Editing an antibody Fv against an Enterococcus glyoxalase-family protein

Target, a glyoxalase/fosfomycin resistance/dioxygenase domain-containing protein: MYQQLTANLMVDSIEETLVFYQEKLSFSLVASVPNDEGYLQFAIVEKDGLHLMFQERRNLIKEYPMLETSATKPGITLFIKVTDFDQLYQSLKSNVTLAADLHETFYGTKEFAILDNSGYVLTFAES

Starting Fv: VH: QVQLQQPGADLVRPGVSVKLSCKASGYTFTEYFMNWVKQRPGQGLEWIGMINPSNGKARLSQKFKDKATLTVDKSSSTAYMQLSSPTSEDSAVYYCARLDVAYRIFDYWGQGTLVTVSA VL: DIVLTQSPASLTVSLGQRATISCRASKSLKHLKHNQLEWYQQKPGQPPKLLIYRASTLQSGIPARFSGSGSRTDFTLTINPVEADDVATYYCQQTVKLPYTFGGGTKLEIK

Modelled complex:
Amino acid sequence: MYQQLTANLMVDSIEETLVFYQEKLSFSLVASVPNDEGYLQFAIVEKDGLHLMFQERRNLIKEYPMLETSATKPGITLFIKVTDFDQLYQSLKSNVTLAADLHETFYGTKEFAILDNSGYVLTFAES
Amino acid sequence: QVQLQQPGADLVRPGVSVKLSCKASGYTFTEYFMNWVKQRPGQGLEWIGMINPSNGKARLSQKFKDKATLTVDKSSSTAYMQLSSPTSEDSAVYYCARLDVAYRIFDYWGQGTLVTVSA
Amino acid sequence: DIVLTQSPASLTVSLGQRATISCRASKSLKHLKHNQLEWYQQKPGQPPKLLIYRASTLQSGIPARFSGSGSRTDFTLTINPVEADDVATYYCQQTVKLPYTFGGGTKLEIK
């Protein structure tokens, strides 16, 4: 029985990623693991029961060499259903880079998408 | 209102280990690393080490690796530093300070515990 | 270990004047786009109080007469104008690389 699915995103700097997710998206840090020099190699963040993981690029490639790359290149997008959609859009639209501005789906629900600090696309959708 | 509460003083006999406490309140204890800093009277500041409360793993400066042991109790939001085999060189104020891991800054400090190792 | 050298060791200024304190690092404190250099004020019997982080960013609640500048290895804390409440010892700290290290301190006095 599967119990939980959590995305683990490759990033160049977990510290800069935490600044973005904490300050722009109101996530909280749950756990982090520094390397021997004190820079973070892994972190878990949470908001409203939802979790994301971040792993520093070189550390992640050491664990999974098939992910080798010279730079972080986001290969997934995240789709996030939210309540209070209009309030979220108004708070974000001037403070982050939009990947897609506000639009309506053929179901009549609203979406918009942002870019995070590493270029990951996060789509927010009206519940 | 983030607070780091430390006892004000501790009188210690030479060779008898002492365990200093730092009780955290007003924030999520596991979100920040706890650091310990030594200051001898009239002297500067010296970083001892840090502990990650989420997994209990500590990093110590080389100078203190055989002198200090860092632990945490998550249920009481308390960090501890044990000084082994104290000598007069260990007489100092010991501060706890939390590290904001994203900015890498010590944004809140305890009031410090004055440890006096009697002759 | 990164050595931080503060100068002067002590400084006496008149009220309303400018005080300038130097911190020099044995290695660059720049990591990515930030210089990881902090400035602290410490009064007798009190813990250090964070004034400036990332070389030039003023901590919340700190008066604008405190400012920080510099990059890589050479950093300056400026207090202008100096007020009576500024009598303290000032420390720089680096947080670019473990072990974290502090400068030797600069004692500020008012004449």
């Amino acid at each position: 029985m599967y119990q939980q699915l959590t995305a683990n995103l490759m990033v160049d700097s977990i510290e800069e990623t935490l600044v973005f997710y904490q300050e722009k998206l109101s996530f909280s840090l749950v756990a982090s693991v520094p390397n021997d020099e004190g820079y973070l190699q892994f972190a878990i963040v949470e908001k409203d029961g939802l979790h994301l993981m971040f792993q520093e690029r070189r550390n992640l490639i050491k664990e999974y060499p098939m992910l080798e790359t010279s730079a972080t290149k986001p290969g997934i997008t995240l789709f996030i259903k939210v309540t209070d959609f209009d309030q979220l859009y108004q708070s974000l639209k001037s403070n982050v880079t939009l990947a897609a501005d506000l639009h309506e789906t053929f179901y009549g629900t609203k979406e918009f998408a942002i870019l995070d600090n590493s270029g990951y696309v996060l789509t927010f959708a009206e519940s | 209102q983030v607070q780091l509460q430390q006892p004000g003083a501790d009188l210690v006999r030479p060779g008898v280990s002492v365990k200093l406490s730092c009780k955290a309140s007003g924030y999520t204890f596991t979100e920040y690393f706890m650091n310990w800093v030594k200051q001898r009277p009239g002297q500067g500041l010296e970083w001892i080490g840090m502990i990650n409360p989420s997994n209990g793993k500590a990093r110590l400066s080389q100078k203190f690796k055989d002198k200090a042991t860092l632990t945490v109790d998550k249920s009481s939001s308390t960090a501890y530093m044990q000084l082994s085999s104290p000598t007069s060189e260990d007489s100092a104020v010991y501060y706890c300070a939390r590290l904001d891991v994203a900015y890498r800054i010590f944004d809140y400090w305890g009031q410090g515990t004055l440890v006096t190792v009697s002759a | 270990d990164i050595v931080l050298t503060q100068s002067p060791a002590s400084l006496t200024v008149s009220l309303g004047q400018r005080a300038t304190i130097s911190c020099r690092a044995s290695k660059s404190l720049k990591h990515l786009k930030h210089n990881q250099l902090e400035w602290y004020q410490q009064k007798p019997g009190q813990p250090p109080k964070l004034l400036i982080y990332r070389a030039s960013t003023l901590q919340s609640g700190i008066p604008a007469r405190f400012s920080g500048s510099g990059s890589r290895t050479d950093f300056t804390l400026t207090i202008n104008p100096v007020e009576a409440d500024d009598v303290a010892t000032y420390y720089c700290q680096q947080t670019v690389k473990l072990p974290y290290t502090f400068g030797g301190g600069t004692k500020l006095e008012i004449k």

The site spans a helical stretch of the target (Glu15 to Glu23), a strand (Ser28 to Pro34) and the following loop (Asn35 to Leu40), mixing acidic side chains with hydrophobic patches. Antibody residues carry H: for the heavy chain or L: for the light, and target residues have no prefix. Numbering runs sequentially along each chain and follows no antibody scheme. Every structure and every effect on binding here is computed from a model of the interface, and none is measured.

Design 1. With isoleucine in place of H:Val101 and glycine in place of H:Tyr103, both in CDR-H3, computed binding goes far down. The valine rests against Leu40, while the tyrosine covers Val19 and hydrogen-bonds to Glu23. The model cannot place the edited antibody with confidence. Losing both ring and hydroxyl is a plausible cause, but the larger isoleucine may contribute.

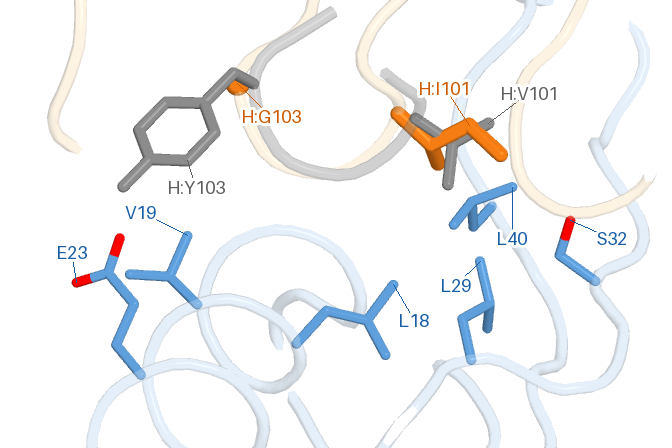
Isoleucine at H:101 and glycine at H:103 near Val19, Glu23 and Leu40, with old side chains gray, new ones orange and target residues blue. Each close-up shows one of several predicted models, with close polar atoms joined by dashes; some don't hold up in repeat predictions, and the text doesn't count them.

Design 2. Tyrosine in place of H:Phe33, in CDR-H1, outperforms the starting sequence in silico. The phenylalanine lies against Pro34 and Leu40, whereas the tyrosine hydrogen-bonds to Ser32. Keeping a ring while offering a hydroxyl to the strand probably suits this partly polar spot. This becomes the best design so far.

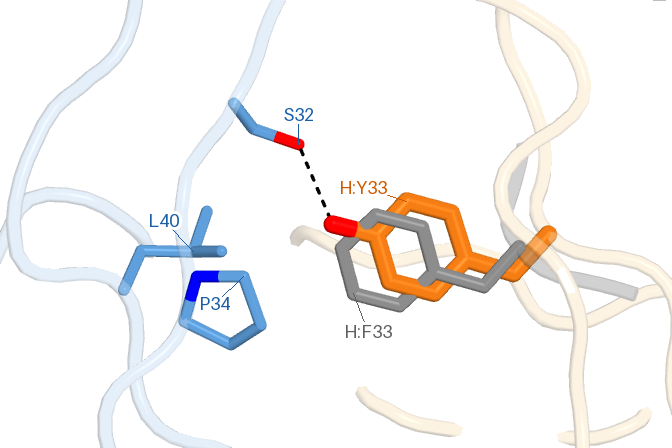
Tyrosine in place of H:Phe33, with Ser32, Pro34 and Leu40.

Design 3. Histidine in place of H:Ala102 and phenylalanine in place of H:Arg104 make the antibody far less likely to bind, by the model. The alanine grazes Glu15, Leu18, Val19 and Gln22. The arginine lies along Tyr39 and hydrogen-bonds to the Gly38 backbone, which a phenylalanine side chain cannot do. No reliable arrangement emerges, and either that loss or crowding of the helix could be responsible.

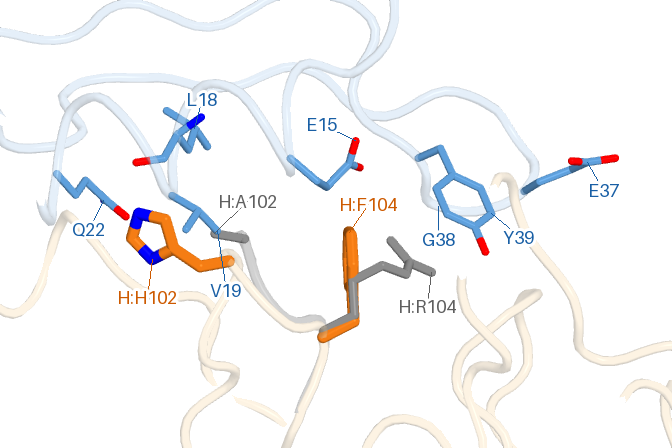
Histidine at H:102 and phenylalanine at H:104, laid onto the earlier pose beside Leu18, Val19, Gly38 and Tyr39.

Design 4. Tyrosine in place of L:His31 (CDR-L1), together with proline in place of L:Leu98 (CDR-L3), ranks far worse. The histidine sits against Tyr39. The leucine covers Glu37 and Gly38 and makes a main-chain hydrogen bond with Glu37. Proline has no amide hydrogen and restricts the backbone, so it may disrupt this pairing. However, the new complex is too uncertain to interpret, and the edits are not separated.

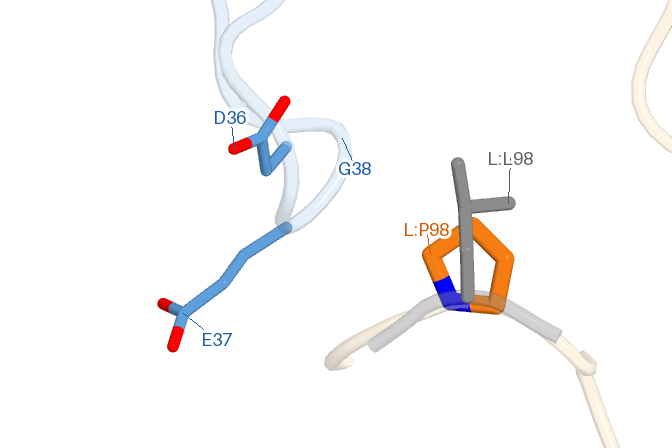
Proline in place of L:Leu98, with Asp36, Glu37 and Gly38.

Design 5. Leucine in place of H:Arg59 (CDR-H2) and threonine in place of L:Leu32 (CDR-L1) leave computed binding about level. The arginine's hydrogen bonds to the backbone of Pro34 and Asn35 give way to a faint touch from leucine. At L:32, a marginal contact shifts from Asp12 and Ser13 to Glu16. The arginine's bonds seem dispensable, unless the threonine compensates. Neither edit is kept.

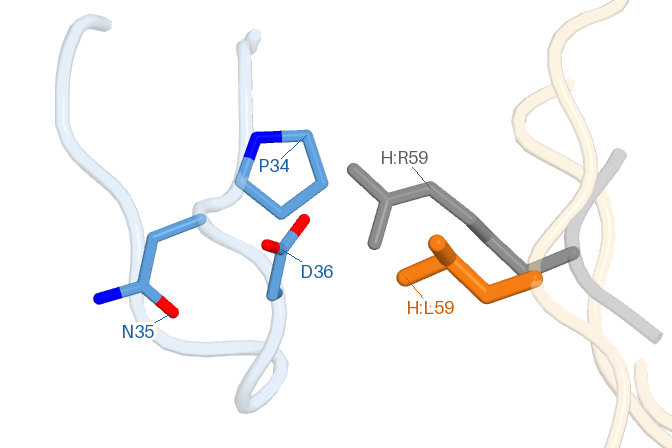
Leucine in place of H:Arg59, with Pro34, Asn35 and Asp36.

Design 6. Valine in place of H:Ser54, in CDR-H2, ranks about the same as the best design so far. The serine only skims Val30 and Ala31, while valine settles against Ala31, and H:Tyr33 gains a hydrogen bond to the Ser32 backbone. A small hydrophobic group fits beside the strand, but the added contacts bring no clear benefit, and serine stays for now.

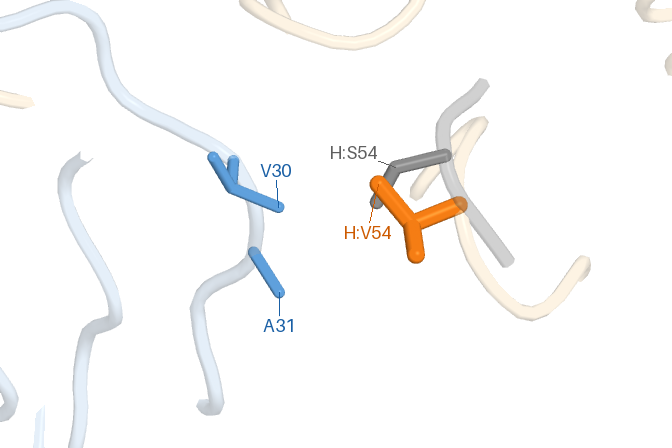
Valine in place of H:Ser54, with Val30 and Ala31.

Design 7. With arginine in place of H:Val101, the design is far inferior by the score. The valine's contact with Leu40 is hydrophobic, and with arginine the model finds no dependable way to seat the antibody. A long, charged side chain probably suits this greasy spot poorly. Here the edit stands alone, so the drop belongs to this position.

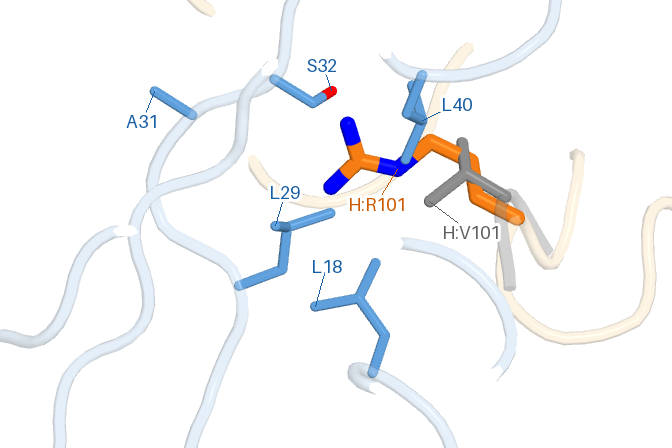
Arginine in place of H:Val101, laid onto the earlier pose near Leu18, Leu29 and Leu40.

Design 8. Phenylalanine in place of H:Tyr33, with threonine in place of L:Val96 in CDR-L3, performs about equally in silico. The ring gives up the Ser32 hydrogen bond and leans on Pro34 again. Threonine preserves the bond from the L:96 backbone to Tyr39, and H:Arg59 gains a salt bridge with Asp36. Either the hydroxyl's advantage is modest or the other changes offset its loss. Tyrosine and valine stay.

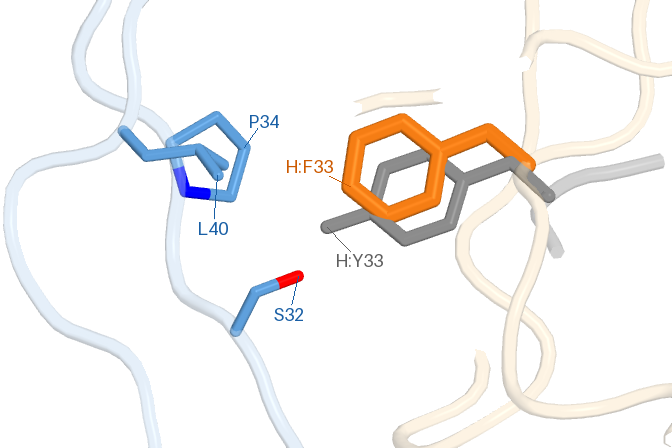
Phenylalanine in place of H:Tyr33, with Ser32, Pro34 and Leu40.

Design 9. Isoleucine in place of L:Leu98 makes no appreciable difference to computed binding. It retains the main-chain bond with Glu37 and the contacts with Glu37 and Gly38, and also reaches Asp36. Either aliphatic shape appears to serve against this loop, and leucine is retained.

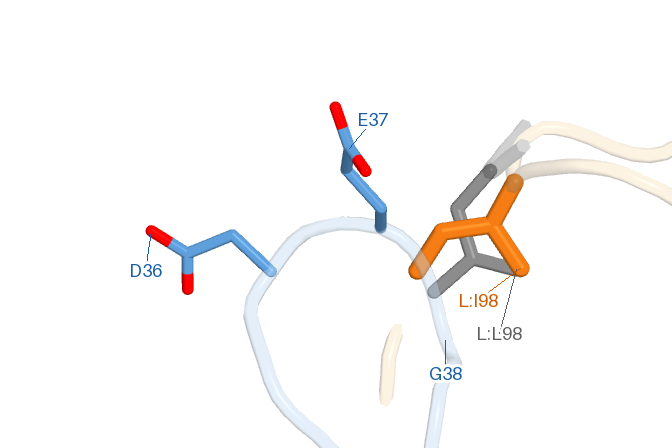
Isoleucine in place of L:Leu98, with Asp36, Glu37 and Gly38.

Design 10. The combination of methionine in place of H:Ala102 and tyrosine in place of L:Arg54 (CDR-L2) underperforms by a wide margin in silico. The alanine sits close to the helix, and the arginine forms a salt bridge with Glu16. The variant has no trustworthy modelled placement. Methionine may be too bulky, as histidine may be in design 3, but tyrosine also removes a charge pair, so the cause stays open.

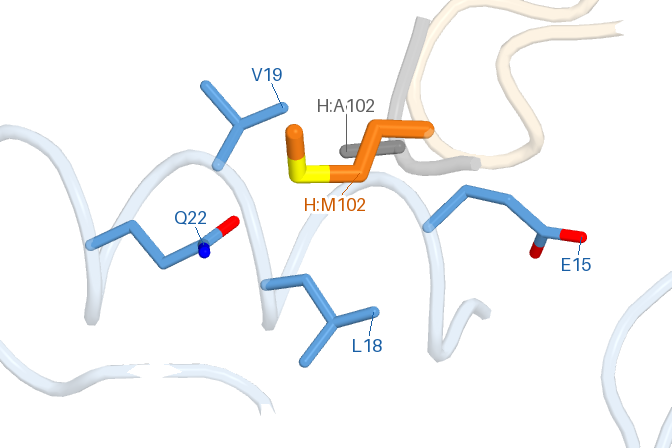
Methionine in place of H:Ala102, with Glu15, Leu18, Val19 and Gln22.

Design 11. Isoleucine in place of H:Tyr33 ranks far worse. The hydrogen bond to Ser32 disappears, and isoleucine only brushes Ser32 and Pro34. A new contact between H:Ser54 and Ala31 does not make up for it. Since phenylalanine also lacks the hydroxyl yet holds level in design 8, the reach and flat face of the ring are probably what matter most.

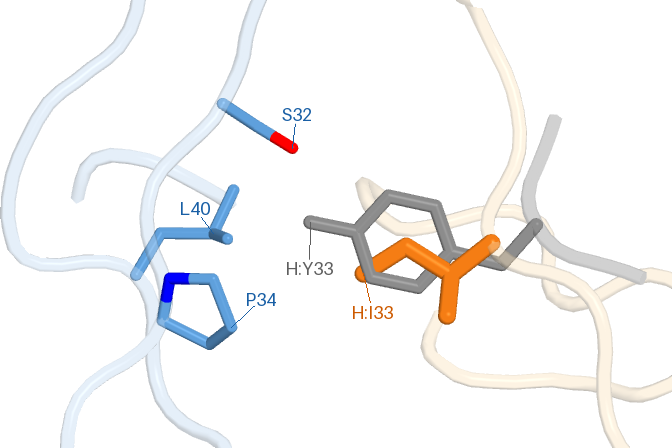
Isoleucine in place of H:Tyr33, with Ser32, Pro34 and Leu40.

Design 12. With arginine in place of L:Leu98, computed binding goes down. Arginine hydrogen-bonds to the backbone of Asn35 and Asp36, but the main-chain bond with Glu37 and the snug fit over Glu37 and Gly38 are gone. H:Arg59 trades its Asn35 bond for a salt bridge with Asp36. Although the loop is acidic, these polar contacts seem a poor exchange for what leucine and isoleucine both provide.

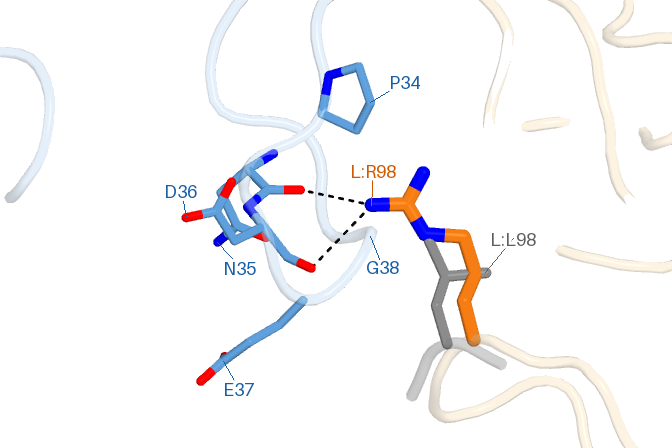
Arginine in place of L:Leu98, with the loop from Pro34 to Gly38.

Design 13. Glutamate in place of H:Lys57 (CDR-H2) and valine in place of L:Leu37 (CDR-L1) make the antibody more likely to bind, by the model. Neither original residue touches the target consistently, nor does the valine. The glutamate just reaches Pro34, and H:Arg59 now rests against that proline. These small shifts do not clearly explain the gain or assign it to one edit. Both are carried forward in the best design so far.

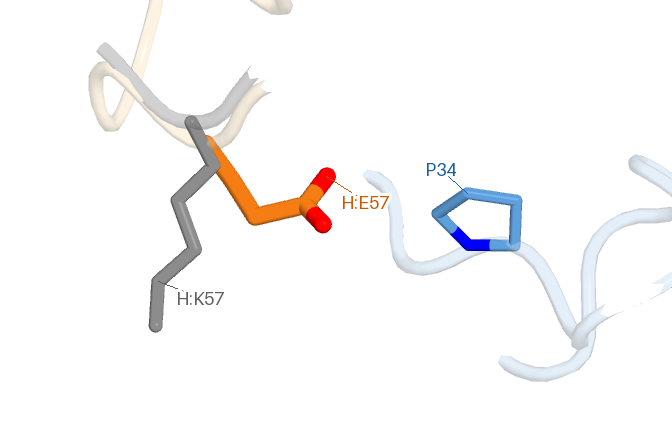
Glutamate in place of H:Lys57, with Pro34.

Design 14. Tyrosine in place of L:Thr95, in CDR-L3, sends computed binding far down. Both residues make only glancing contact with Tyr39, so the main changes lie elsewhere. L:Val96 loses its backbone bond to Tyr39, and H:Glu31 loses its hydrogen bond to Gln22 and its contact with Leu29. H:Val101 gains contact with Leu40, and L:Lys33 a salt bridge with Glu16. The bulky ring may push neighbouring loops out of position.

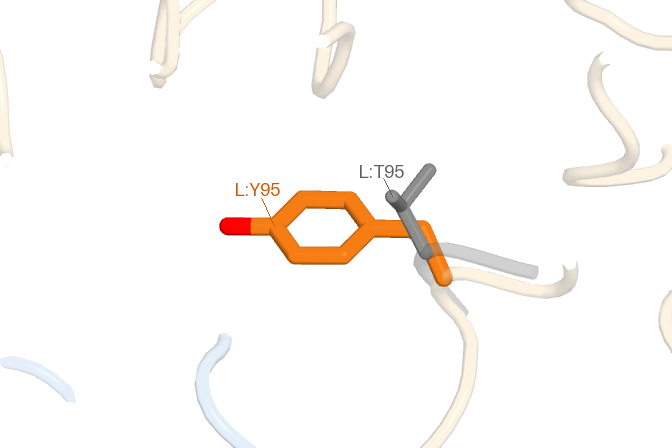
Tyrosine in place of L:Thr95, with no target residue close enough to be drawn.

Design 15. With methionine in place of H:Tyr103 and phenylalanine in place of L:Lys33 (CDR-L1), the antibody is far less likely to bind, by the model, and its position becomes uncertain. Methionine could cover Val19 but cannot reproduce the tyrosine's bond to Glu23, while phenylalanine removes a positive charge near Glu16. As in design 1, loss of the tyrosine accompanies a large drop, though again alongside another edit.

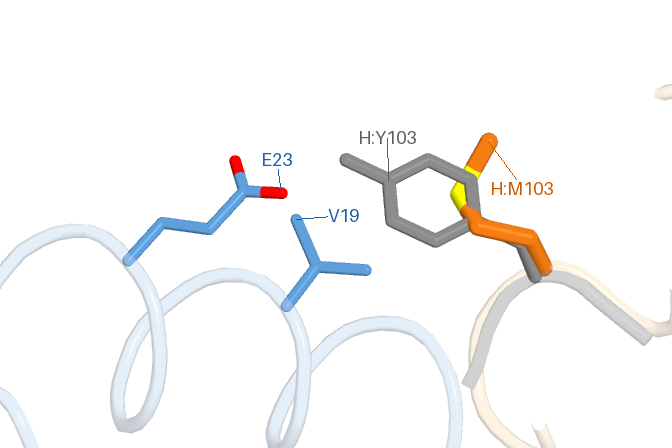
Methionine in place of H:Tyr103, laid onto the earlier pose beside Val19 and Glu23.

Design 16. Valine in place of H:Ser54 and tyrosine in place of H:Leu99 (CDR-H3) give a design that is superior by the score. Valine merely skims Val30, and neither residue at H:99 keeps contact with the target. H:Val101 gains contact with Leu40, while the H:Glu31 bond to Gln22 and the H:Arg59 side-chain packing against Pro34 lapse. Valine alone is neutral in design 6, so the tyrosine may help by shaping CDR-H3, but it is never tried alone. Both edits join the best design so far.

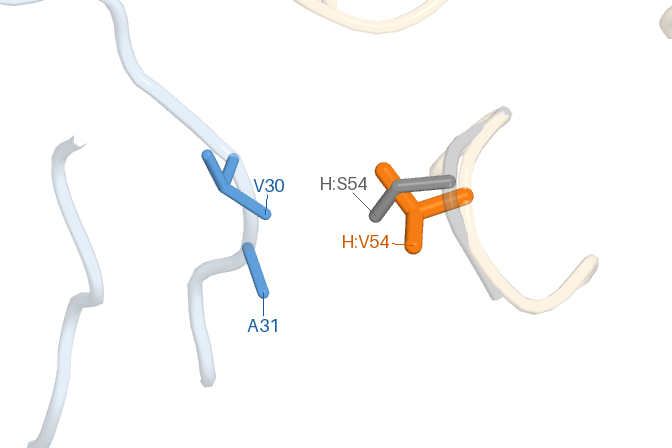
Valine in place of H:Ser54, with Val30 and Ala31.

Design 17. Arginine in place of L:Leu98, now on this updated background, ranks worse. It hydrogen-bonds to the Asp36 backbone but again gives up leucine's hold on Glu37 and Gly38. L:Lys97 also leaves Glu37, and H:Arg59 loses its bonds to Pro34 and Asn35. The lost grip around Glu37, shared with design 12, is the likeliest cause.

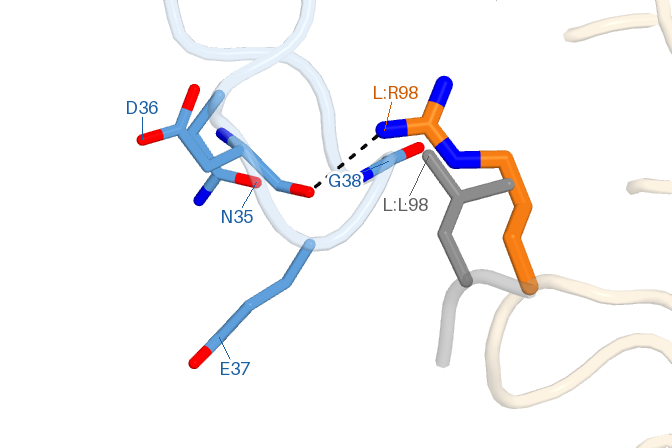
Arginine in place of L:Leu98, with Asn35, Asp36, Glu37 and Gly38.

Design 16 is the best overall, ranking far better than the start with a confidently predicted interface. It carries H:Tyr33, H:Val54, H:Glu57, H:Tyr99 and L:Val37.

Final Fv: VH: QVQLQQPGADLVRPGVSVKLSCKASGYTFTEYYMNWVKQRPGQGLEWIGMINPVNGEARLSQKFKDKATLTVDKSSSTAYMQLSSPTSEDSAVYYCARYDVAYRIFDYWGQGTLVTVSA VL: DIVLTQSPASLTVSLGQRATISCRASKSLKHLKHNQVEWYQQKPGQPPKLLIYRASTLQSGIPARFSGSGSRTDFTLTINPVEADDVATYYCQQTVKLPYTFGGGTKLEIK

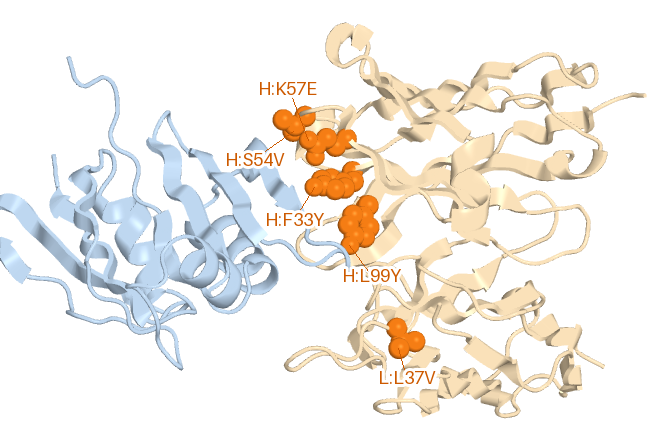
The final complex, with the target pale blue, the antibody pale orange and side chains that differ from the start as orange spheres.

Along the target's strand, the predictions favor an aromatic ring at H:33, preferably tyrosine bonding to Ser32, with H:Asn52 and H:Glu31 bonding to the backbone nearby. Against Leu40 they favor a compact hydrophobic residue at H:101. Along the loop they favor leucine or isoleucine at L:98 and intact backbone bonds from L:98 to Glu37 and L:96 to Tyr39.

At the helix, the favored design keeps a small H:Ala102 against Leu18, H:Tyr103 across Val19 and Glu23, and H:Arg104 between Glu15 and the Gly38–Tyr39 turn. L:Lys33 and L:Arg54 pair with Glu16. These preferences are less certain, because each position is edited only in combination.

H:54 and H:59 appear more forgiving, and the paired gains involving H:57, H:99 and L:37 suggest that residues with little target contact deserve exploring. The predictions argue against isoleucine at H:33, arginine at H:101 or L:98, and tyrosine at L:95. Although this site is acidic, they give no support to trading a well-fitted hydrophobic side chain for a positive charge.